Interviewer: The target is a bacterial phasin domain-containing protein, with this sequence: MSGIDIDAIAGAMLAASKASLQQSWPKVKEYMSAEARKIALTFAQIETLKQQNKISETEAHVLFEMQKNASRAVLLAVKGMGMIAVEQAINAALGAVSEIVNGALGFALI

The starting binder is a nanobody, numbered sequentially along its chain: QVQLVETGGGLVQPGGSLRLSCTASGFKFGFFIMTWYRQAPGKQRELVAVISGSGGSTNYTDSVRGRFTISRDNTKNMVYLQMNSLKPEDTAVYYCNVKGSNSWGQGTQVTVSS

A model of the two together, with the target as the first chain:
Amino acid sequence: MSGIDIDAIAGAMLAASKASLQQSWPKVKEYMSAEARKIALTFAQIETLKQQNKISETEAHVLFEMQKNASRAVLLAVKGMGMIAVEQAINAALGAVSEIVNGALGFALI
Amino acid sequence: QVQLVETGGGLVQPGGSLRLSCTASGFKFGFFIMTWYRQAPGKQRELVAVISGSGGSTNYTDSVRGRFTISRDNTKNMVYLQMNSLKPEDTAVYYCNVKGSNSWGQGTQVTVSS
């Protein structure tokens, strides 16, 4: 059961990433939007599985890290994107929602 | 520390109206889907209405569709249930909650009788 609103979470992550990416934003905008939604969906799925007692904290961390790594790779593939900008954008996105997500899960995922 | 306080219940005649309010605290209200439930004596709690975090999407159980309206004000951390054309079968304790939560407030009693 997930009370997390995927669109609201993705929106907050996207806003924080936009602020971090500044002049890089126009070229990465659609990729970042899609990746923020994928990450938000992963949080909602983890919350649902945890409430059903179908996932451990260790397994939740694995799922989250796998999605984070996949999103990093997608953003690095965008022409003109470097590692520092991508890491800063991802960290900004996750920072914007970490309290909400960790609170909803009852443990520190992020 | 999620806290939910329901108010606005009361006694009304059939066909009347009530507005229920729910004050939420202890969480980032705008990021969560909110619900209204009701429980009549001797019955299981049942879903009445659902509203998205932004307020842009709503849904209702069939028995109240067209008569009840769920809304929210994220600046005040409040959820509302406007209940019109009330019927005796709407008599219940009404609860607001975060979707999927098992933490319940005291609710507010709605009684519809002549």

Designer: All the structures and binding outcomes we discuss are computed predictions rather than measurements.

Interviewer: The first design changes the binder's phenylalanine 31 to leucine and serine 52 to glycine. Is that expected to increase affinity?

Designer: No, a decrease is expected. Phe31, in CDR1, lies against the target's Ala8, Ile9, Ala12 and Ile100, and its backbone hydrogen-bonds to the backbone of target Asp5. Ser52, in CDR2, only grazes Asp5. The variant has no reliably predicted position on the target. Leucine may cover that nonpolar patch less fully than a ring, or glycine may loosen CDR2, but I cannot separate the effects. The starting sequence remains the current lead.

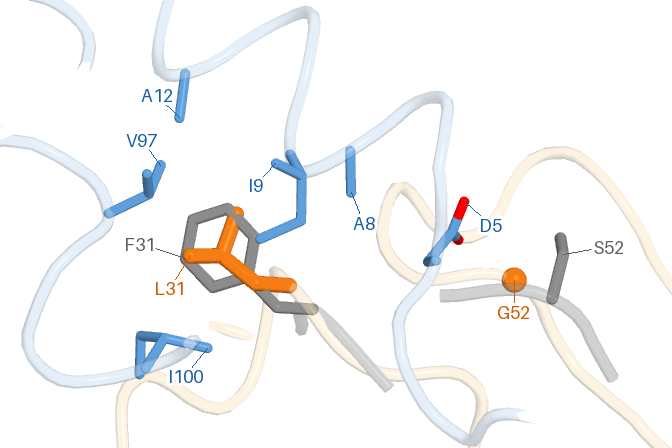
Phenylalanine 31 to leucine and serine 52 to glycine near target Asp5, Ala8, Ile9, Ala12 and Ile100, with old side chains gray, new ones orange and target residues blue. Dashes in these pictures mark polar contacts in a single prediction; some don't hold up in repeat predictions, and the text doesn't count them.

Interviewer: Is the binder with valine 98 to threonine predicted to bind more strongly?

Designer: No, it is predicted to bind more weakly. Val98, in CDR3, has no consistent contact with the target, so contacts don't explain why the modelled complex becomes uncertain. Threonine is similar in shape but more polar, and could disturb the nanobody's own packing. Valine stays.

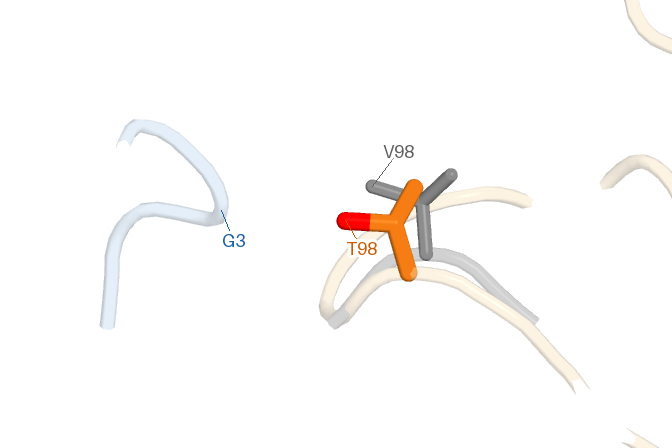
Valine 98 to threonine, shown with target Gly3.

Interviewer: Is the glycine 53 to proline variant expected to bind less well than the current lead?

Designer: Yes, weaker binding is predicted. The backbone of Gly53, in CDR2, makes a hydrogen bond to target Asp5, and with proline no convincing complex emerges. Proline restricts the backbone and has no amide hydrogen to donate, so it may be unable to support that bond. We keep glycine.

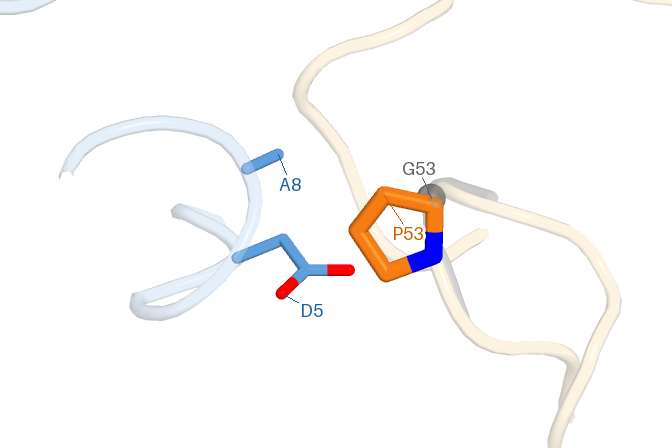
Glycine 53 to proline, overlaid on the earlier design's pose near target Asp5 and Ala8.

Interviewer: Which way does the binder's glycine 100 to proline shift predicted affinity?

Designer: Downward; affinity is expected to drop. Gly100, in CDR3, just brushes target Met1, and the proline variant cannot be placed with confidence. There is little direct contact to lose, so I suspect that proline forces an unsuitable shape on the loop. The current lead is unchanged.

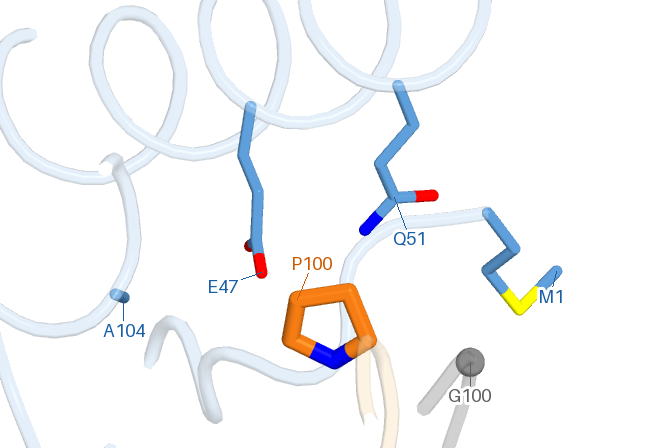
The binder's glycine 100 to proline, shown with target Met1, Glu47, Gln51 and Ala104.

Interviewer: Tell me plainly whether lysine 28 to tyrosine, together with serine 54 to asparagine, helps or harms predicted binding.

Designer: Neither, really, in the prediction. Lys28, in CDR1, rests against target Ile100. Tyrosine keeps that contact, and also lies against target Glu99 and hydrogen-bonds to it. In CDR2, Asn54 only skims target Asp5, as serine does. The added bond may be worth little here, or asparagine may offset it. Neither replacement is carried forward from this design.

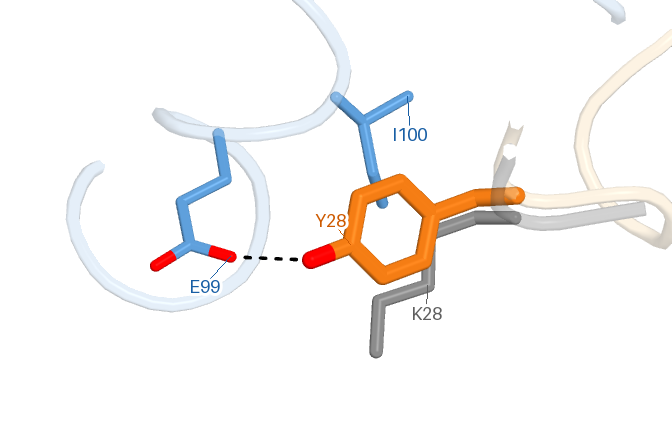
Lysine 28 to tyrosine, shown with target Glu99 and Ile100.

Interviewer: Is the design with glycine 30 to tyrosine predicted to be worse at binding than the current lead?

Designer: No, it is predicted to be better. Gly30, in CDR1, hardly reaches target Ala8, whereas tyrosine settles against it. Alanine's small methyl group can sit close to a flat ring, so the gain plausibly comes from covering more nonpolar surface on that helix. The Tyr30 design becomes the current lead.

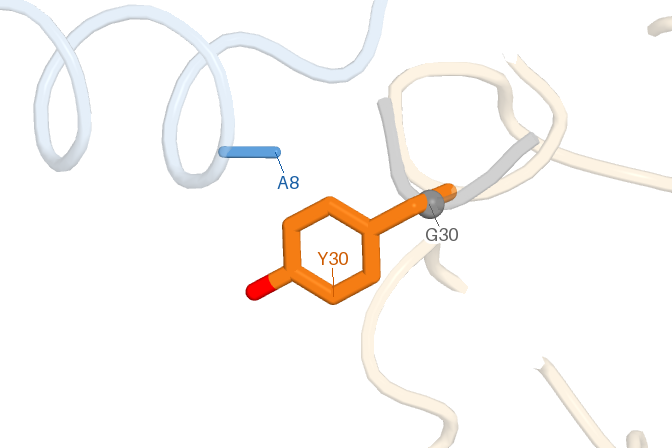
Glycine 30 to tyrosine, shown with target Ala8.

Interviewer: On that background, are lysine 28 to tyrosine and phenylalanine 31 to tyrosine together expected to increase affinity?

Designer: Yes, an increase is expected. Tyr28 again adds a hydrogen bond and packing with target Glu99 to the existing contact with Ile100. Tyr31 does what phenylalanine does, covering target Ala8, Ile9, Ala12 and Ile100 and keeping the backbone bond to Asp5. The new contacts belong to position 28, although this pair alone cannot assign the credit. Both replacements join the current lead.

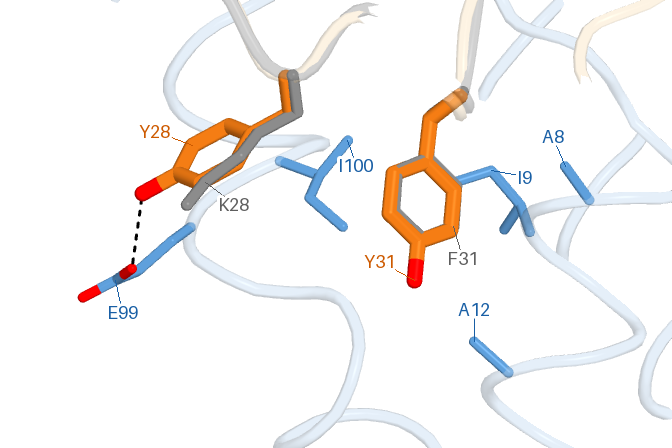
Lysine 28 to tyrosine and phenylalanine 31 to tyrosine, shown with target Ala8, Ile9, Ala12, Glu99 and Ile100.

Interviewer: Is the glycine 53 to threonine variant predicted to bind more strongly?

Designer: No, it is predicted to bind far more weakly. Where glycine holds target Asp5 through its backbone, threonine leaves the binder without a dependable pose. Unlike proline, threonine has an amide hydrogen, so a missing donor cannot be the whole explanation at this position. There may be no room for a side chain, or the loop may need backbone angles that favor glycine. Gly53 stays.

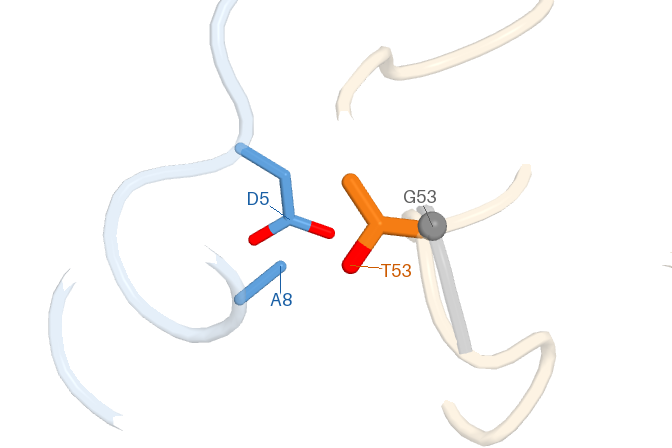
Glycine 53 to threonine, overlaid on the earlier design's pose near target Asp5 and Ala8.

Interviewer: Would you anticipate that the binder's lysine 99 to arginine weakens predicted binding?

Designer: No, better binding is expected. Lys99, in CDR3, lies along target Met1 and makes a backbone-to-backbone hydrogen bond with target Gly3. Arginine preserves both and adds a hydrogen bond to the backbone of target Ser2. It keeps the positive charge while offering a longer reach and more donors, which probably helps it hold the loop at the target's N-terminus. Arg99 enters the current lead.

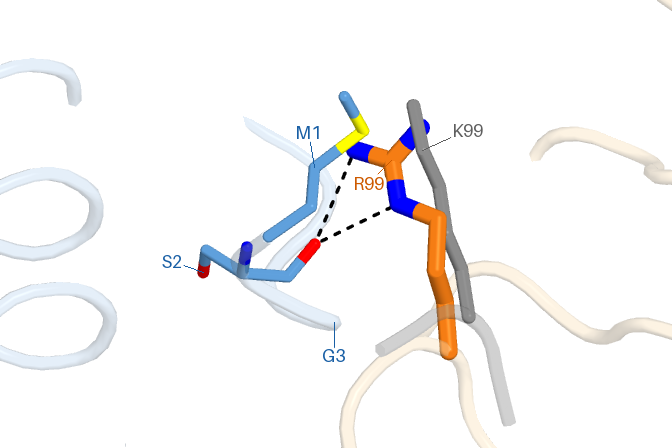
The binder's lysine 99 to arginine, shown with target Met1, Ser2 and Gly3.

Interviewer: In which direction does isoleucine 33 to leucine move computed affinity?

Designer: Sharply downward, according to the prediction. Ile33, in CDR1, sits against target Asp5 and bonds backbone to backbone with target Gly3. Leucine keeps both interactions, so the contacts don't account for such a large loss. Isoleucine branches closer to the backbone and favors an extended conformation, which might matter for the fit. We retain it.

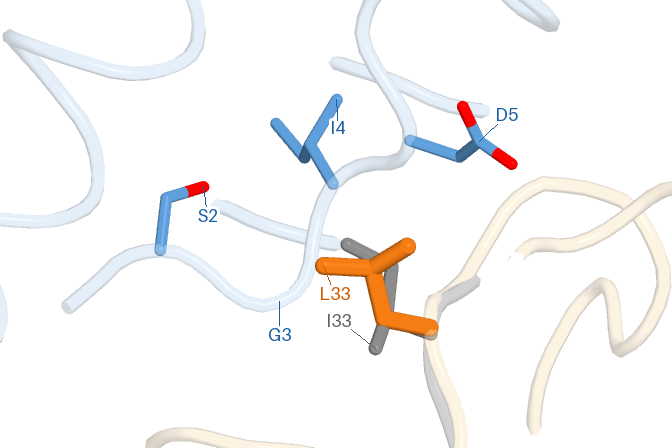
Isoleucine 33 to leucine, shown with target Ser2, Gly3, Ile4 and Asp5.

Interviewer: Does glycine 53 to asparagine help or harm?

Designer: It harms predicted binding severely. Glycine's backbone bond to target Asp5 again gives way to an uncertain complex. Asparagine is often the best substitute for glycine in a tight turn, yet it loses out here, as proline and threonine do. I infer that this spot needs glycine's lack of bulk, its backbone freedom, or both, so it stays.

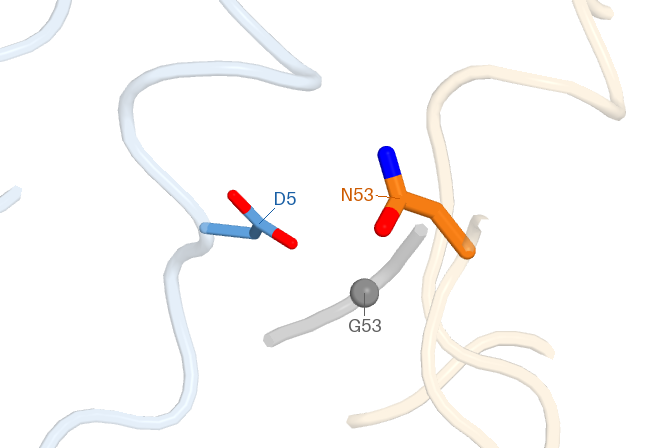
Glycine 53 to asparagine, shown with target Asp5.

Interviewer: Is the design that reverts tyrosine 31 to phenylalanine worse than the current lead?

Designer: No, it is predicted to be about equivalent. Either ring covers target Ala8, Ile9, Ala12 and Ile100, and the backbone bond to Asp5 persists. The hydroxyl therefore seems dispensable. That points to Tyr28 as the likelier source of the gain when positions 28 and 31 change together. With no advantage in reverting, the current lead keeps Tyr31.

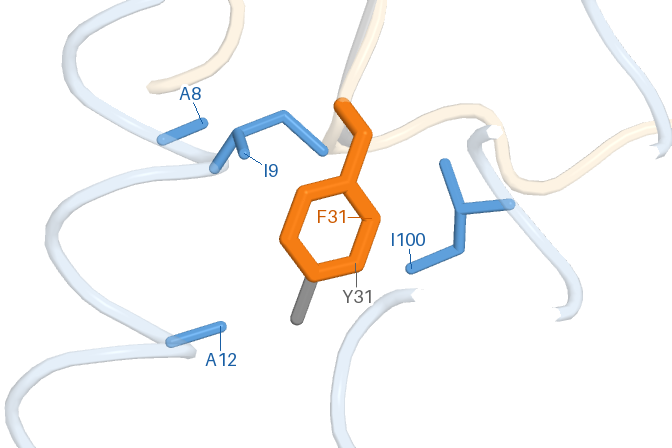
Tyrosine 31 to phenylalanine, shown with target Ala8, Ile9, Ala12 and Ile100.

Interviewer: Are tyrosine 28 to phenylalanine and serine 52 to glycine together expected to raise affinity?

Designer: No, a decrease is expected. Phe28 still lies against target Glu99 and Ile100, but without the hydroxyl it loses the hydrogen bond to Glu99. Gly52, like serine, makes only glancing contact with target Asp5. The lost bond is a plausible cause, but Gly52 also appears in the earlier weakened design with Leu31, so it may contribute. Neither replacement is kept.

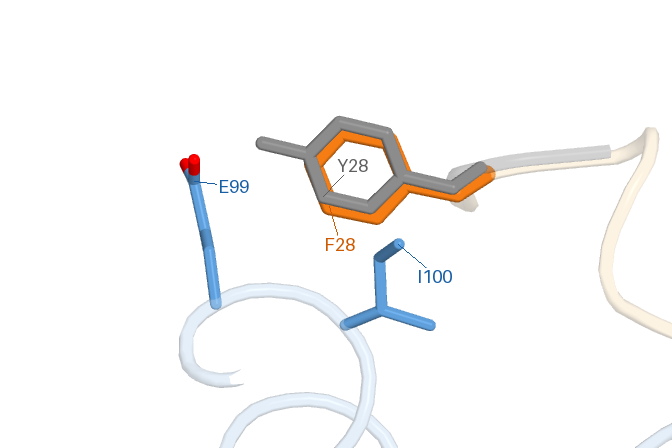
Tyrosine 28 to phenylalanine, shown with target Glu99 and Ile100.

Interviewer: Is the isoleucine 33 to histidine variant predicted to bind more strongly?

Designer: No, it appears weaker in the prediction, though the drop is smaller than with leucine. Histidine maintains the backbone bond to target Gly3 and the packing against Asp5, so again the contacts offer no explanation. Since both a nonpolar and a polar substitute lose ground, isoleucine's particular shape may matter more than greasiness alone. Ile33 remains.

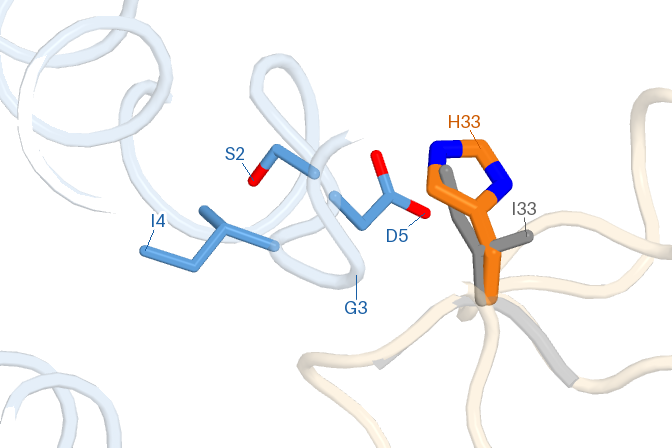
Isoleucine 33 to histidine, shown with target Ser2, Gly3, Ile4 and Asp5.

Interviewer: Would you anticipate poorer predicted binding from tyrosine 28 to phenylalanine combined with tyrosine 31 to arginine?

Designer: Yes, much poorer binding is expected, and the pose is no longer trustworthy. Phe28 lacks the hydroxyl that bonds to target Glu99, while Arg31 brings a charge to the position that covers target Ala8, Ile9, Ala12 and Ile100. I suspect the arginine more, since Phe28 retains a pose when paired with Gly52, but this design doesn't isolate it. Both tyrosines stay.

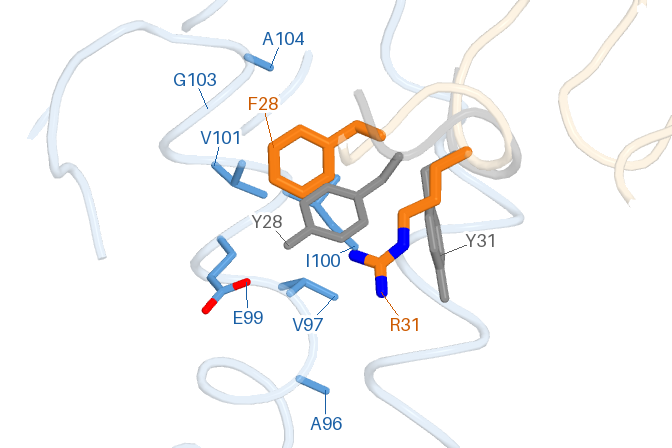
Tyrosine 28 to phenylalanine and tyrosine 31 to arginine, overlaid on the earlier design's pose near target Val97, Glu99, Ile100 and Ala104.

Interviewer: Predict how the binder's arginine 99 to tyrosine shifts affinity.

Designer: Downward; modelled affinity drops a long way. Arginine touches target Met1 and hydrogen-bonds with the backbones of Ser2 and Gly3, whereas the tyrosine variant finds no credible placement. Lysine and arginine both support a complex, which suggests that a long, flexible, positive side chain suits this spot better than a rigid ring. Arg99 is retained.

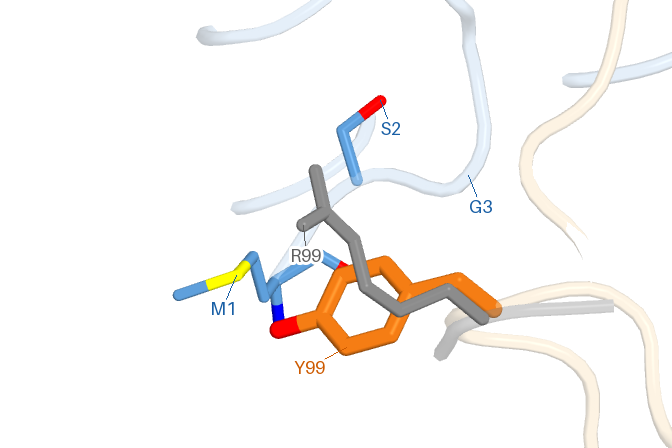
The binder's arginine 99 to tyrosine, overlaid on the earlier design's pose near target Met1, Ser2 and Gly3.

Interviewer: Plainly, does tyrosine 31 to glutamate help or harm?

Designer: It is predicted to harm binding greatly. The ring over target Ala8, Ile9, Ala12 and Ile100 is gone, and the model cannot settle on a complex. Burying a carboxylate against nonpolar residues is costly, and nearby target Asp5 could repel it. This replacement comes alone, so it is the clearest sign that position 31 is ill suited to a negative charge. Tyr31 stays.

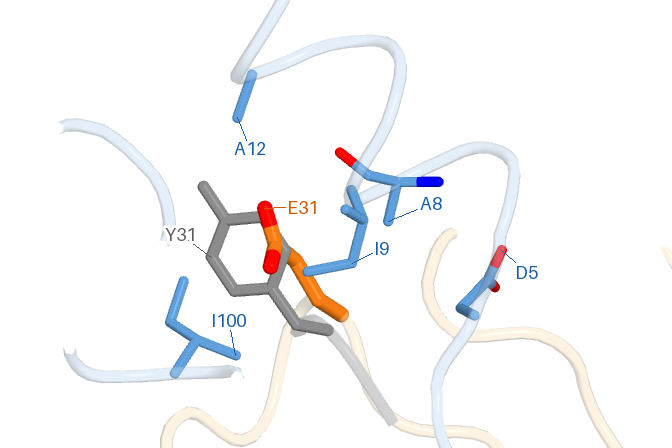
Tyrosine 31 to glutamate, overlaid on the earlier design's pose near target Asp5, Ala8, Ile9, Ala12 and Ile100.

Interviewer: Which design is best overall?

Designer: The one carrying lysine 28 to tyrosine, glycine 30 to tyrosine, phenylalanine 31 to tyrosine and lysine 99 to arginine. It is predicted to bind far better than the starting nanobody, with a confidently modelled interface. Its sequence is: QVQLVETGGGLVQPGGSLRLSCTASGFYFYYFIMTWYRQAPGKQRELVAVISGSGGSTNYTDSVRGRFTISRDNTKNMVYLQMNSLKPEDTAVYYCNVRGSNSWGQGTQVTVSS

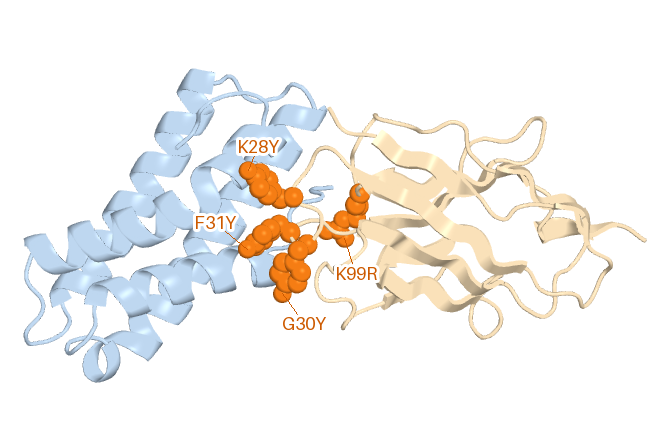
The whole final complex, with the target pale blue, the binder pale orange and side chains that differ from the start as orange spheres.

Interviewer: So what does this target want from a binder?

Designer: The predictions favor aromatic rings in CDR1 over the target's nonpolar helical surface. Binder position 31 takes phenylalanine or tyrosine against Ala8, Ile9, Ala12 and Ile100, and Tyr30 adds cover on Ala8. Phe32, which no design varies, contacts target Gly3, Ile4, Ile100 and Ala104. Tyrosine seems to suit position 28, with its ring on target Ile100 and a hydrogen bond to Glu99.

They also favor holding the target's N-terminal loop with hydrogen bonds, largely through backbone atoms. Binder Ile33 pairs with Gly3, binder Tyr31 and Gly53 engage Asp5, and binder Arg99 spans Met1, Ser2 and Gly3.

They argue against charge at binder position 31, any of the side chains tried at 53, leucine or histidine at 33, threonine at 98, tyrosine at 99 and proline at 100. Even a conservative replacement that preserves the same contacts can lose much of the predicted affinity.